# Designing a minibinder against prefoldin subunit 4

The target was prefoldin subunit 4 from Chlorella.

Target sequence: MSATVDVKLEDQQKINAFSRLNTKMHELEAQLAAKKSEAEDLDEAGNEVMLLGDEVVPYVVGECLVHLPREEVEEKVQQALDEAQARIREIEGEMRDVRARMQELKTTLYARFGSSINLED

Starting binder: MSEIERIIERARRFGEKDEVRSNQIKFLLRQAEFLSRKASSSGDASEEQIEPILQIFLNQLQDILDA

The two are predicted to dock like this:
């Protein structure tokens, strides 16, 4: 581009917003990875409980180990898995929204500054 | 040496010590380093456009480092 483009306050605000959203995206990615790992662990735990021959299974409640009927433990593990999966869907939705906003800002900033800026990860 | 280089080096050390903020700092560092190299290798007009943008990212890094 042959003309120099002045950086306006609006441009600074958009660059700042993009930076904040990039940080938010990384936070969400870490949360998603942790929750997916939790869901995998819960799914595995449920399978192990299902394969037990015992009718009473030890289960941790807070700091206490209690013995509960196997069916009750299976239900508690399944409820925790459902909650983890629901949280995963929430995080993925929020990531979609953040990604869309970042793309809007990226398009606007590239239109303003061209190759003088590189907002790619 | 230069203020830019000092901010970049301080940010690298901070990012090594603070895993929570590491990704935030890494993004800002990549932007600052990209623009710094482009300003050094570019002509007068390109440098004039690049330096204000570089300063925006450096200010963000400085704010994190001072927090």
């Amino acid at each position: 581009m042959s003309a120099t483009v002045d950086v306006k306050l609006e441009d600074q605000q958009k660059i700042n917003a993009f930076s904040r959203l990039n940080t938010k995206m990384h936070e969400l990615e870490a949360q998603l990875a942790a929750k997916k790992s939790e869901a995998e662990d819960l799914d595995e735990a449920g399978n192990e409980v299902m394969l037990l021959g015992d009718e009473v299974v030890p289960y941790v409640v807070g700091e206490c180990l209690v013995h509960l009927p196997r069916e009750e433990v299976e239900e508690k593990v399944q409820q925790a898995l459902d909650e983890a999966q629901a949280r995963i869907r929430e995080i993925e939705g929020e990531m979609r929204d953040v990604r869309a906003r970042m793309q809007e800002l990226k398009t606007t900033l590239y239109a303003r500054f061209g190759s003088s800026i590189n907002l790619e990860d | 040496m230069s203020e830019i280089e000092r901010i970049i080096e301080r940010a690298r050390r901070f990012g090594e010590k603070d895993e929570v903020r590491s990704n935030q700092i890494k993004f800002l560092l990549r932007q600052a380093e990209f623009l710094s190299r482009k300003a050094s290798s570019s002509g007068d007009a390109s440098e004039e456009q690049i330096e204000p943008i570089l300063q925006i990212f450096l200010n963000q890094l400085q704010d994190i480092l001072d927090a």

All structures and binding changes here are a computer model's predictions, not measurements.

Step 1. I50Y/I53L changed binder helix 3, where Ile50 grazed target Ser116 and Ile53 packed against target Phe113 and Ile117. Bearing these substitutions, the binder was predicted to bind far more strongly, and it became the incumbent. Tyr50 rested on Ser116, while Leu53 reached target Val7, Phe113 and Ser116. Leucine branches farther from the backbone than isoleucine, which may suit this largely hydrophobic patch, though the pair shared the credit.

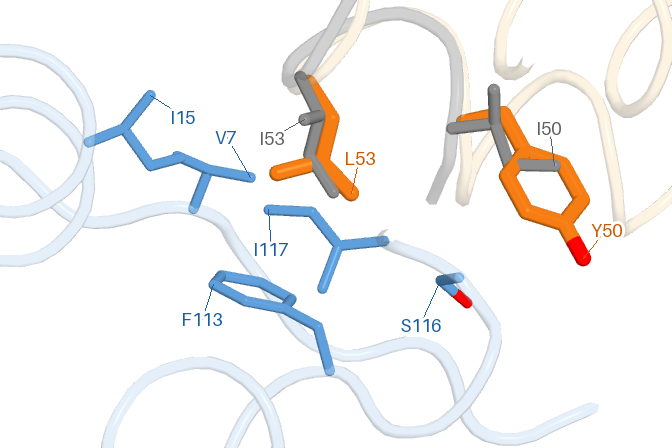
I50Y/I53L near target Val7, Phe113, Ser116 and Ile117, with old side chains gray, new ones orange and target residues blue. Dashes in these pictures mark polar contacts in a single prediction; some don't hold up in repeat predictions, and the text doesn't count them.

Step 2. F34Q/K38M altered helix 2, where Phe34 lay against target Ile117 and Asn118, and Lys38 brushed target Ser115. The modelled complex seemed more loosely bound, so the incumbent stayed. Gln34 hydrogen-bonded to the Ser115 backbone, and Met38 made only glancing contact. Lost aromatic packing or lost charge could have been responsible.

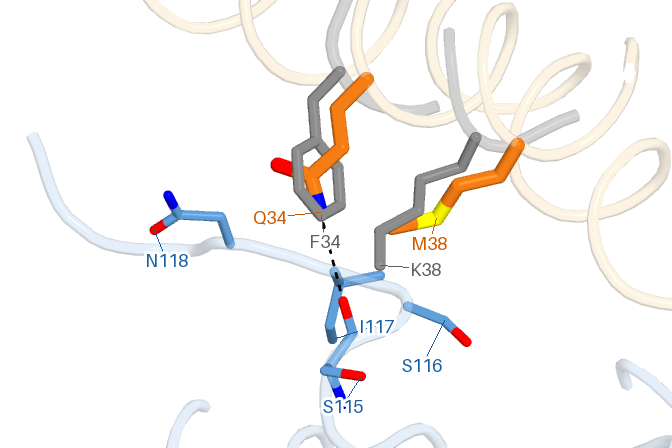
F34Q/K38M beside target Ser115, Ser116, Ile117 and Asn118.

Step 3. Next came F27L/Q31N/E48K/P52A. On helix 2, Phe27 touched target Phe18, Ser19 and Asn22, and Gln31 hydrogen-bonded to the target's Asn118 backbone. On helix 3, Glu48 skimmed target Thr4 and Pro52 met target Val7. The predicted call was enhanced binding, making this the new incumbent. Leu27 exchanged Asn22 for target Leu119, Asn31 added packing to its backbone bond, Ala52 kept Val7, and Lys48 had no lasting contact. Smaller side chains may have seated the target's tail better, and removing proline may have steadied the helix.

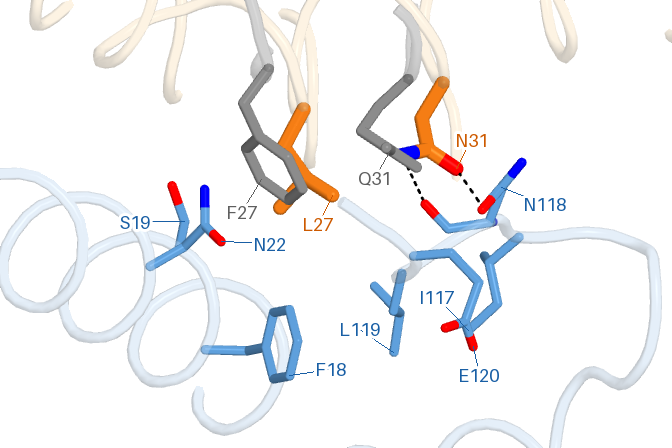
F27L and Q31N with target Phe18, Ser19, Asn22, Asn118 and Leu119.

Step 4. N23R/N59D replaced helix 2's Asn23, which leaned on target His26, and helix 3's Asn59, which had no steady partner. The variant's computed grip was about the same, and the incumbent remained. Arg23 still leaned on His26 and Asp59 stayed unengaged, so neither new charge appeared to find a use.

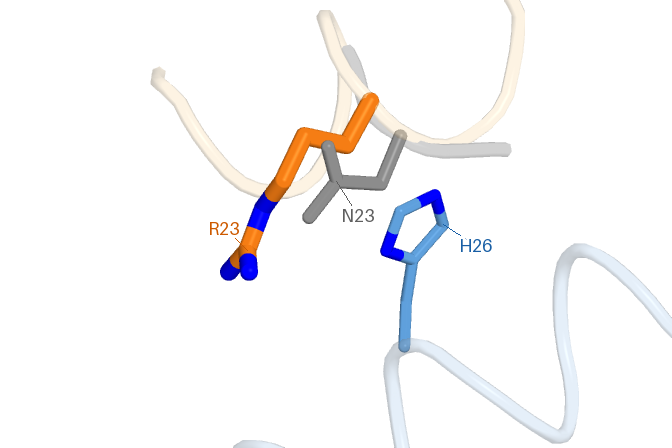
N23R next to target His26.

Step 5. L53M/I56Q changed the middle of helix 3, where Leu53 contacted target Val7, Phe113 and Ile117, and Ile56 contacted target Gln12 and Ile15. With these substitutions, the binder was expected to bind far less strongly and was dropped. The model could not place it confidently. Swapping two branched hydrophobes for a flexible methionine and a polar glutamine plausibly undermined the interface's core.

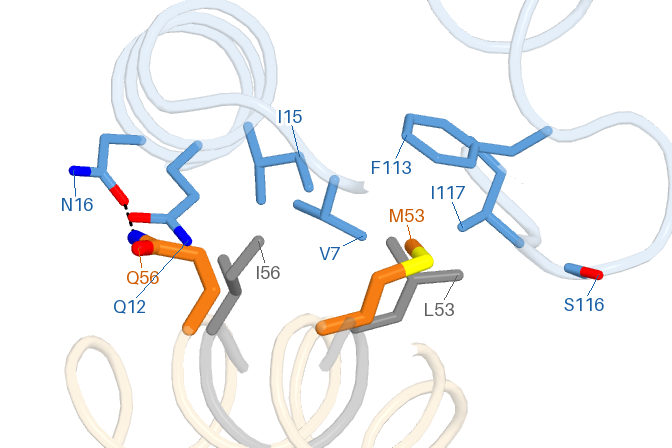
L53M/I56Q amid target Val7, Gln12, Ile15, Phe113 and Ile117.

Step 6. A45V/F57I also fell in helix 3. Ala45 grazed target Thr4, while Phe57 packed against target Ile15 and Ile117. The predicted complex seemed looser, and the incumbent held. Val45 made no stable contact, Ile57 only just reached Ile15, and binder Gln60 lost its hydrogen bond to target Ser19. Isoleucine was probably too short to fill the ring's space.

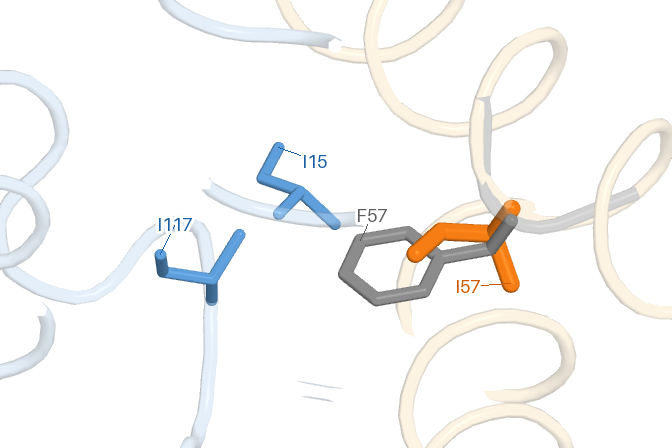
F57I with target Ile15 and Ile117.

Step 7. In L35E/S46D/Q49R/F57W, Leu35 and Ser46 had been in light contact with target Ser116 and Thr4, respectively. Gln49 had hydrogen-bonded to Ser116 and the target's Val5 backbone, and Phe57 had rested on target Ile15 and Ile117. The prediction was essentially no change in binding, leaving the incumbent in place. Glu35 and Asp46 remained marginal. Arg49 kept Ser116 and bonded to the target's Ser2 backbone, while Trp57 covered Ile15 and target Leu119. Both apparently did their predecessors' jobs.

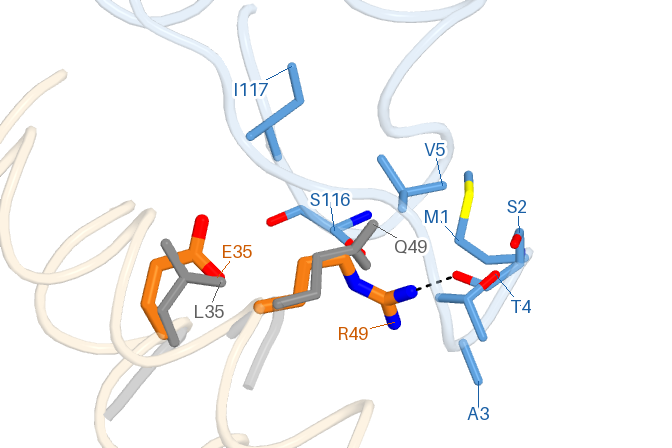
Q49R and L35E near target Ser2, Val5, Ser116 and Ile117.

Step 8. K26M/R30K/Q49W/Y50W spanned both contact helices. Lys26 formed a salt bridge with target Asp121, and Arg30 bonded to the backbone of target Asn118 and Glu120. Gln49 bonded to target Val5 and Ser116, which Tyr50 brushed. The modelled grip was much looser, and the variant was discarded. Met26 lost the salt bridge, though Lys30 still bonded to the tail. Both tryptophans packed against the target, but binder Leu53 lost target Val7. The missing charge pair or crowding by the rings may have outweighed the new contacts.

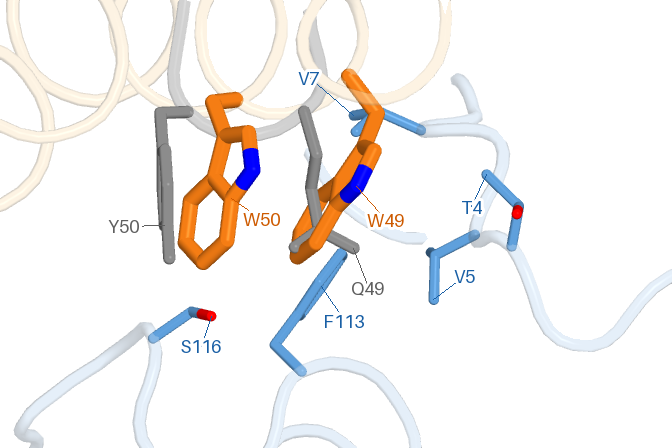
Q49W and Y50W around target Val5, Val7, Phe113 and Ser116.

Step 9. F57W/Q60V replaced Phe57, seated on target Ile15 and Ile117, and Gln60, hydrogen-bonded to target Asn16 and Ser19. So substituted, the binder was predicted to bind less strongly and was not kept. Trp57 retained both isoleucines and added target Leu119, whereas Val60 merely packed on Asn16. Since Trp57 had been tolerated in step 7, valine's inability to make those bonds was the likelier cause.

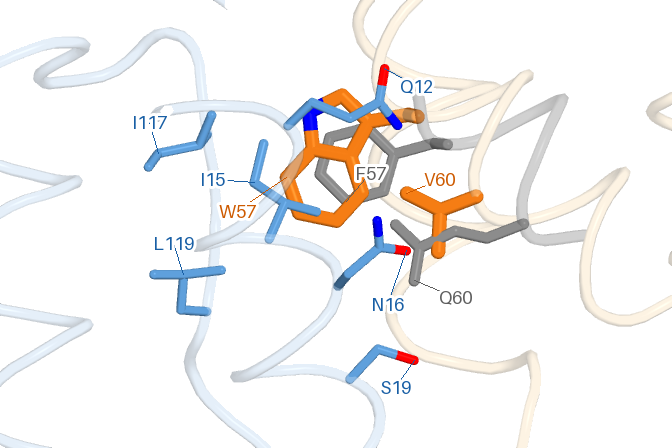
F57W/Q60V with target Ile15, Asn16, Ser19, Ile117 and Leu119.

Step 10. N23A/L35F/L53N/F57Y changed Asn23 at target His26, Leu35 at the fringe of target Ser116, and the core residues Leu53 and Phe57, which together covered target Val7, Ile15, Phe113 and Ile117. The computed complex seemed far more loosely bound, so the incumbent stood. No reliable binding arrangement emerged. A polar asparagine in Leu53's oily site was a natural suspect, though it was not tested alone.

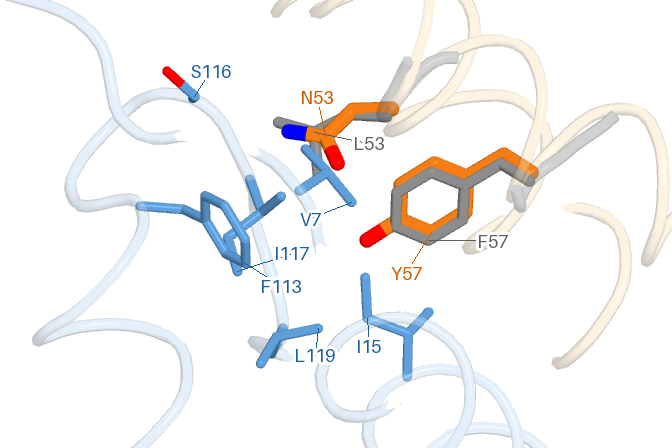
L53N and F57Y, laid onto the earlier design's pose, near target Val7, Ile15, Phe113 and Ile117.

Step 11. N23Q/N31Q lengthened two helix 2 amides: Asn23, against target His26, and Asn31, packed and backbone-bonded to target Asn118. The predicted call was sharply reduced binding, and the pair was set aside. Gln23 hydrogen-bonded to His26 and Gln31 kept both Asn118 interactions, so the contacts did not explain the drop. Because a long arginine had been tolerated at 23, the extra length may have mattered more at 31.

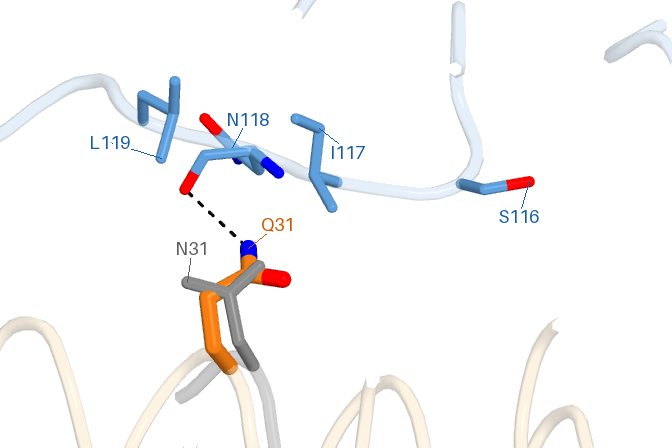
N31Q beside target Ser116, Ile117, Asn118 and Leu119.

Step 12. L27F/D44E/Q49M/Y50I took in Leu27, lying against target Phe18, Ser19 and Leu119, and Asp44, an unengaged loop residue. It also replaced Gln49, bonded to target Val5 and Ser116, and Tyr50, grazing Ser116. The variant's predicted grip was far looser, and the incumbent survived. Phe27 kept leucine's partners, Met49 traded hydrogen bonds for packing on Val5 and target Phe113, and Glu44 and Ile50 made no steady contact. Binder Phe57 lost target Ile117, perhaps because the bulkier Phe27 shifted the tail.

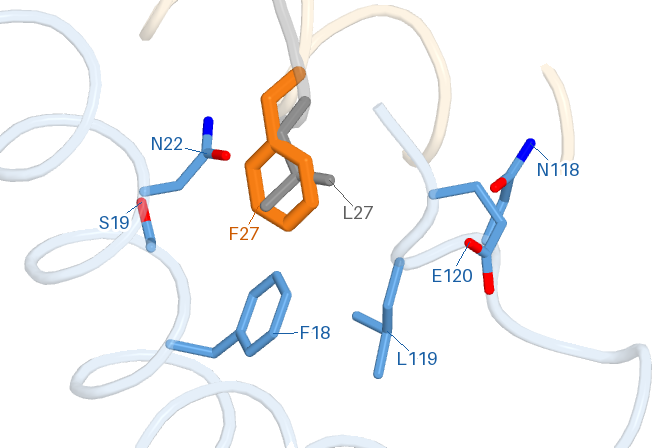
L27F against target Phe18, Ser19 and Leu119.

Step 13. L35R/A45E/S46H/F57L altered three marginal residues, Leu35 near target Ser116 and Ala45 and Ser46 near target Thr4, plus Phe57 on target Ile15 and Ile117. Bearing these, the binder was modelled as binding much less strongly and was rejected. Its position on the target was uncertain. Losing the ring at 57 echoed step 6, but the other substitutions could also have contributed.

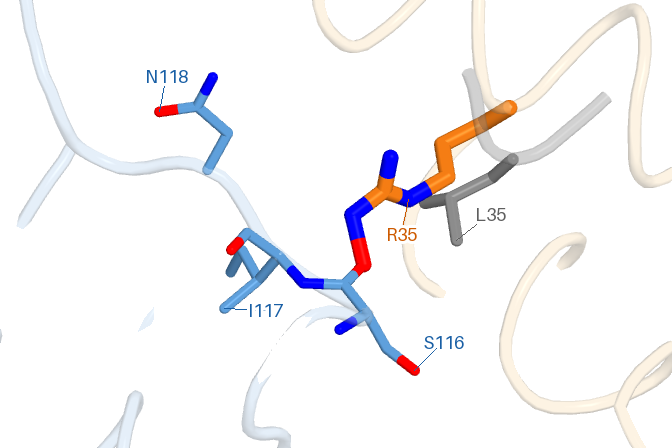
L35R near target Ser116, Ile117 and Asn118.

Step 14. I8M/F34Q/S46D/Q49M replaced Ile8 on helix 1, which lacked a target partner, and Phe34, now resting on target Ser116. Ser46 skimmed target Thr4, and Gln49 bonded to target Val5 and Ser116. The predicted complex seemed about as tightly bound, and the incumbent was retained. Gln34 bonded to the backbone of target Ser115 and Ser116, Met49 packed on Val5 and target Phe113, and Met8 and Asp46 contributed little contact. Packing and hydrogen bonding looked interchangeable at 34 and 49, making Gln34 alone a doubtful explanation for step 2.

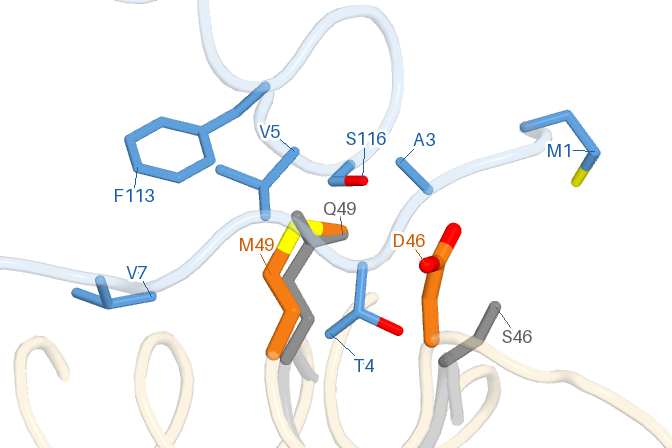
Q49M and S46D with target Ala3, Thr4, Val5, Phe113 and Ser116.

Step 15. R6E/Y50I changed helix 1's Arg6, which had no lasting target contact, and Tyr50, which brushed target Ser116. The predicted effect on binding was negligible, and the incumbent stayed. Neither new residue engaged the target steadily. Tyrosine thus seemed dispensable here, pointing indirectly to Leu53 in step 1 and, together with step 14, to Phe27 in step 12.

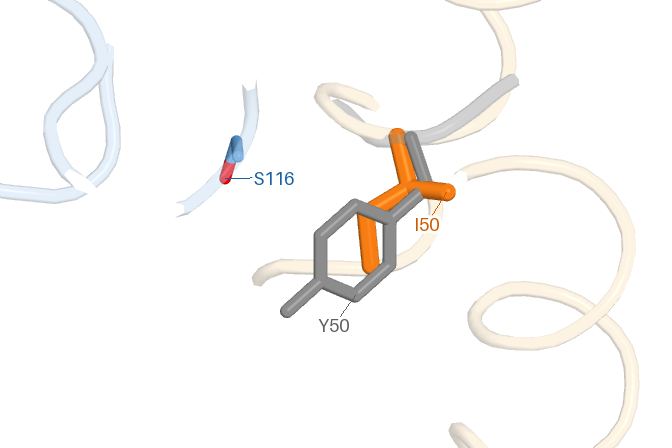
Y50I beside target Ser116.

Step 16. N23Y/A45Q replaced Asn23, against target His26, and Ala45, at the edge of target Thr4. The variant's computed grip was looser, so it was not adopted. Both new residues kept the same partners, but binder Gln49 lost its bond to target Ser116. That loss was an incomplete explanation, since Met49 had managed without the bond.

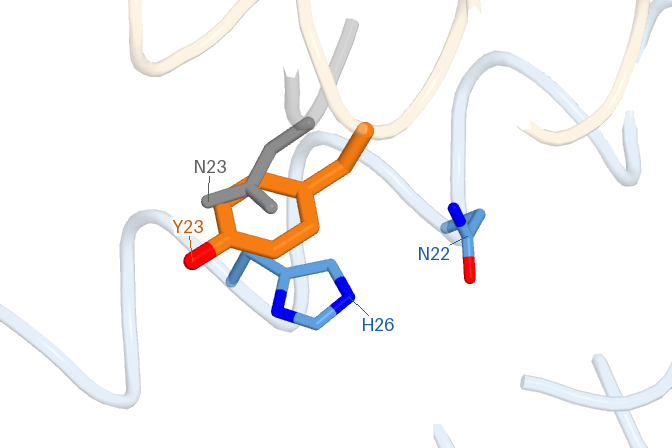
N23Y near target Asn22 and His26.

The best design overall came from step 3. It carried F27L/Q31N/E48K/I50Y/P52A/I53L and was predicted, with a confidently modelled interface, to bind far better than the start.

Final binder: MSEIERIIERARRFGEKDEVRSNQIKLLLRNAEFLSRKASSSGDASEKQYEALLQIFLNQLQDILDA

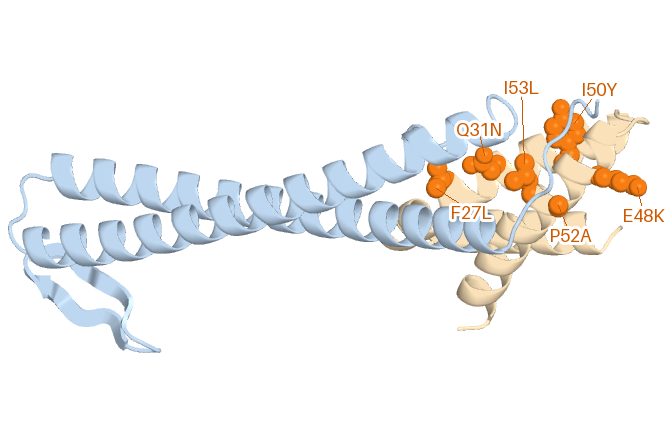
The final complex, with the target pale blue, the binder pale orange and side chains that differ from the start as orange spheres.

The predictions favored a hydrophobic core on binder helix 3: leucine at 53 against target Val7, Phe113 and Ile117, isoleucine at 56 against target Gln12 and Ile15, and phenylalanine or tryptophan at 57 over Ile15. Beside it, they favored Gln60 for hydrogen bonds to target Asn16 and Ser19. On helix 2, they favored compact Leu27 against target Phe18 and Leu119, with Asn31 and Arg30 bonding to the tail's backbone and Lys26 pairing with target Asp121. Binder positions 34, 49 and 50 were more forgiving.

Since substitutions always came in groups, these preferences remain inferences. The predictions argued against polar residues at 53 or 56, aliphatic residues at 57, losing the hydrogen bonds at 60, extra bulk at 27 or 31, and paired tryptophans at 49 and 50.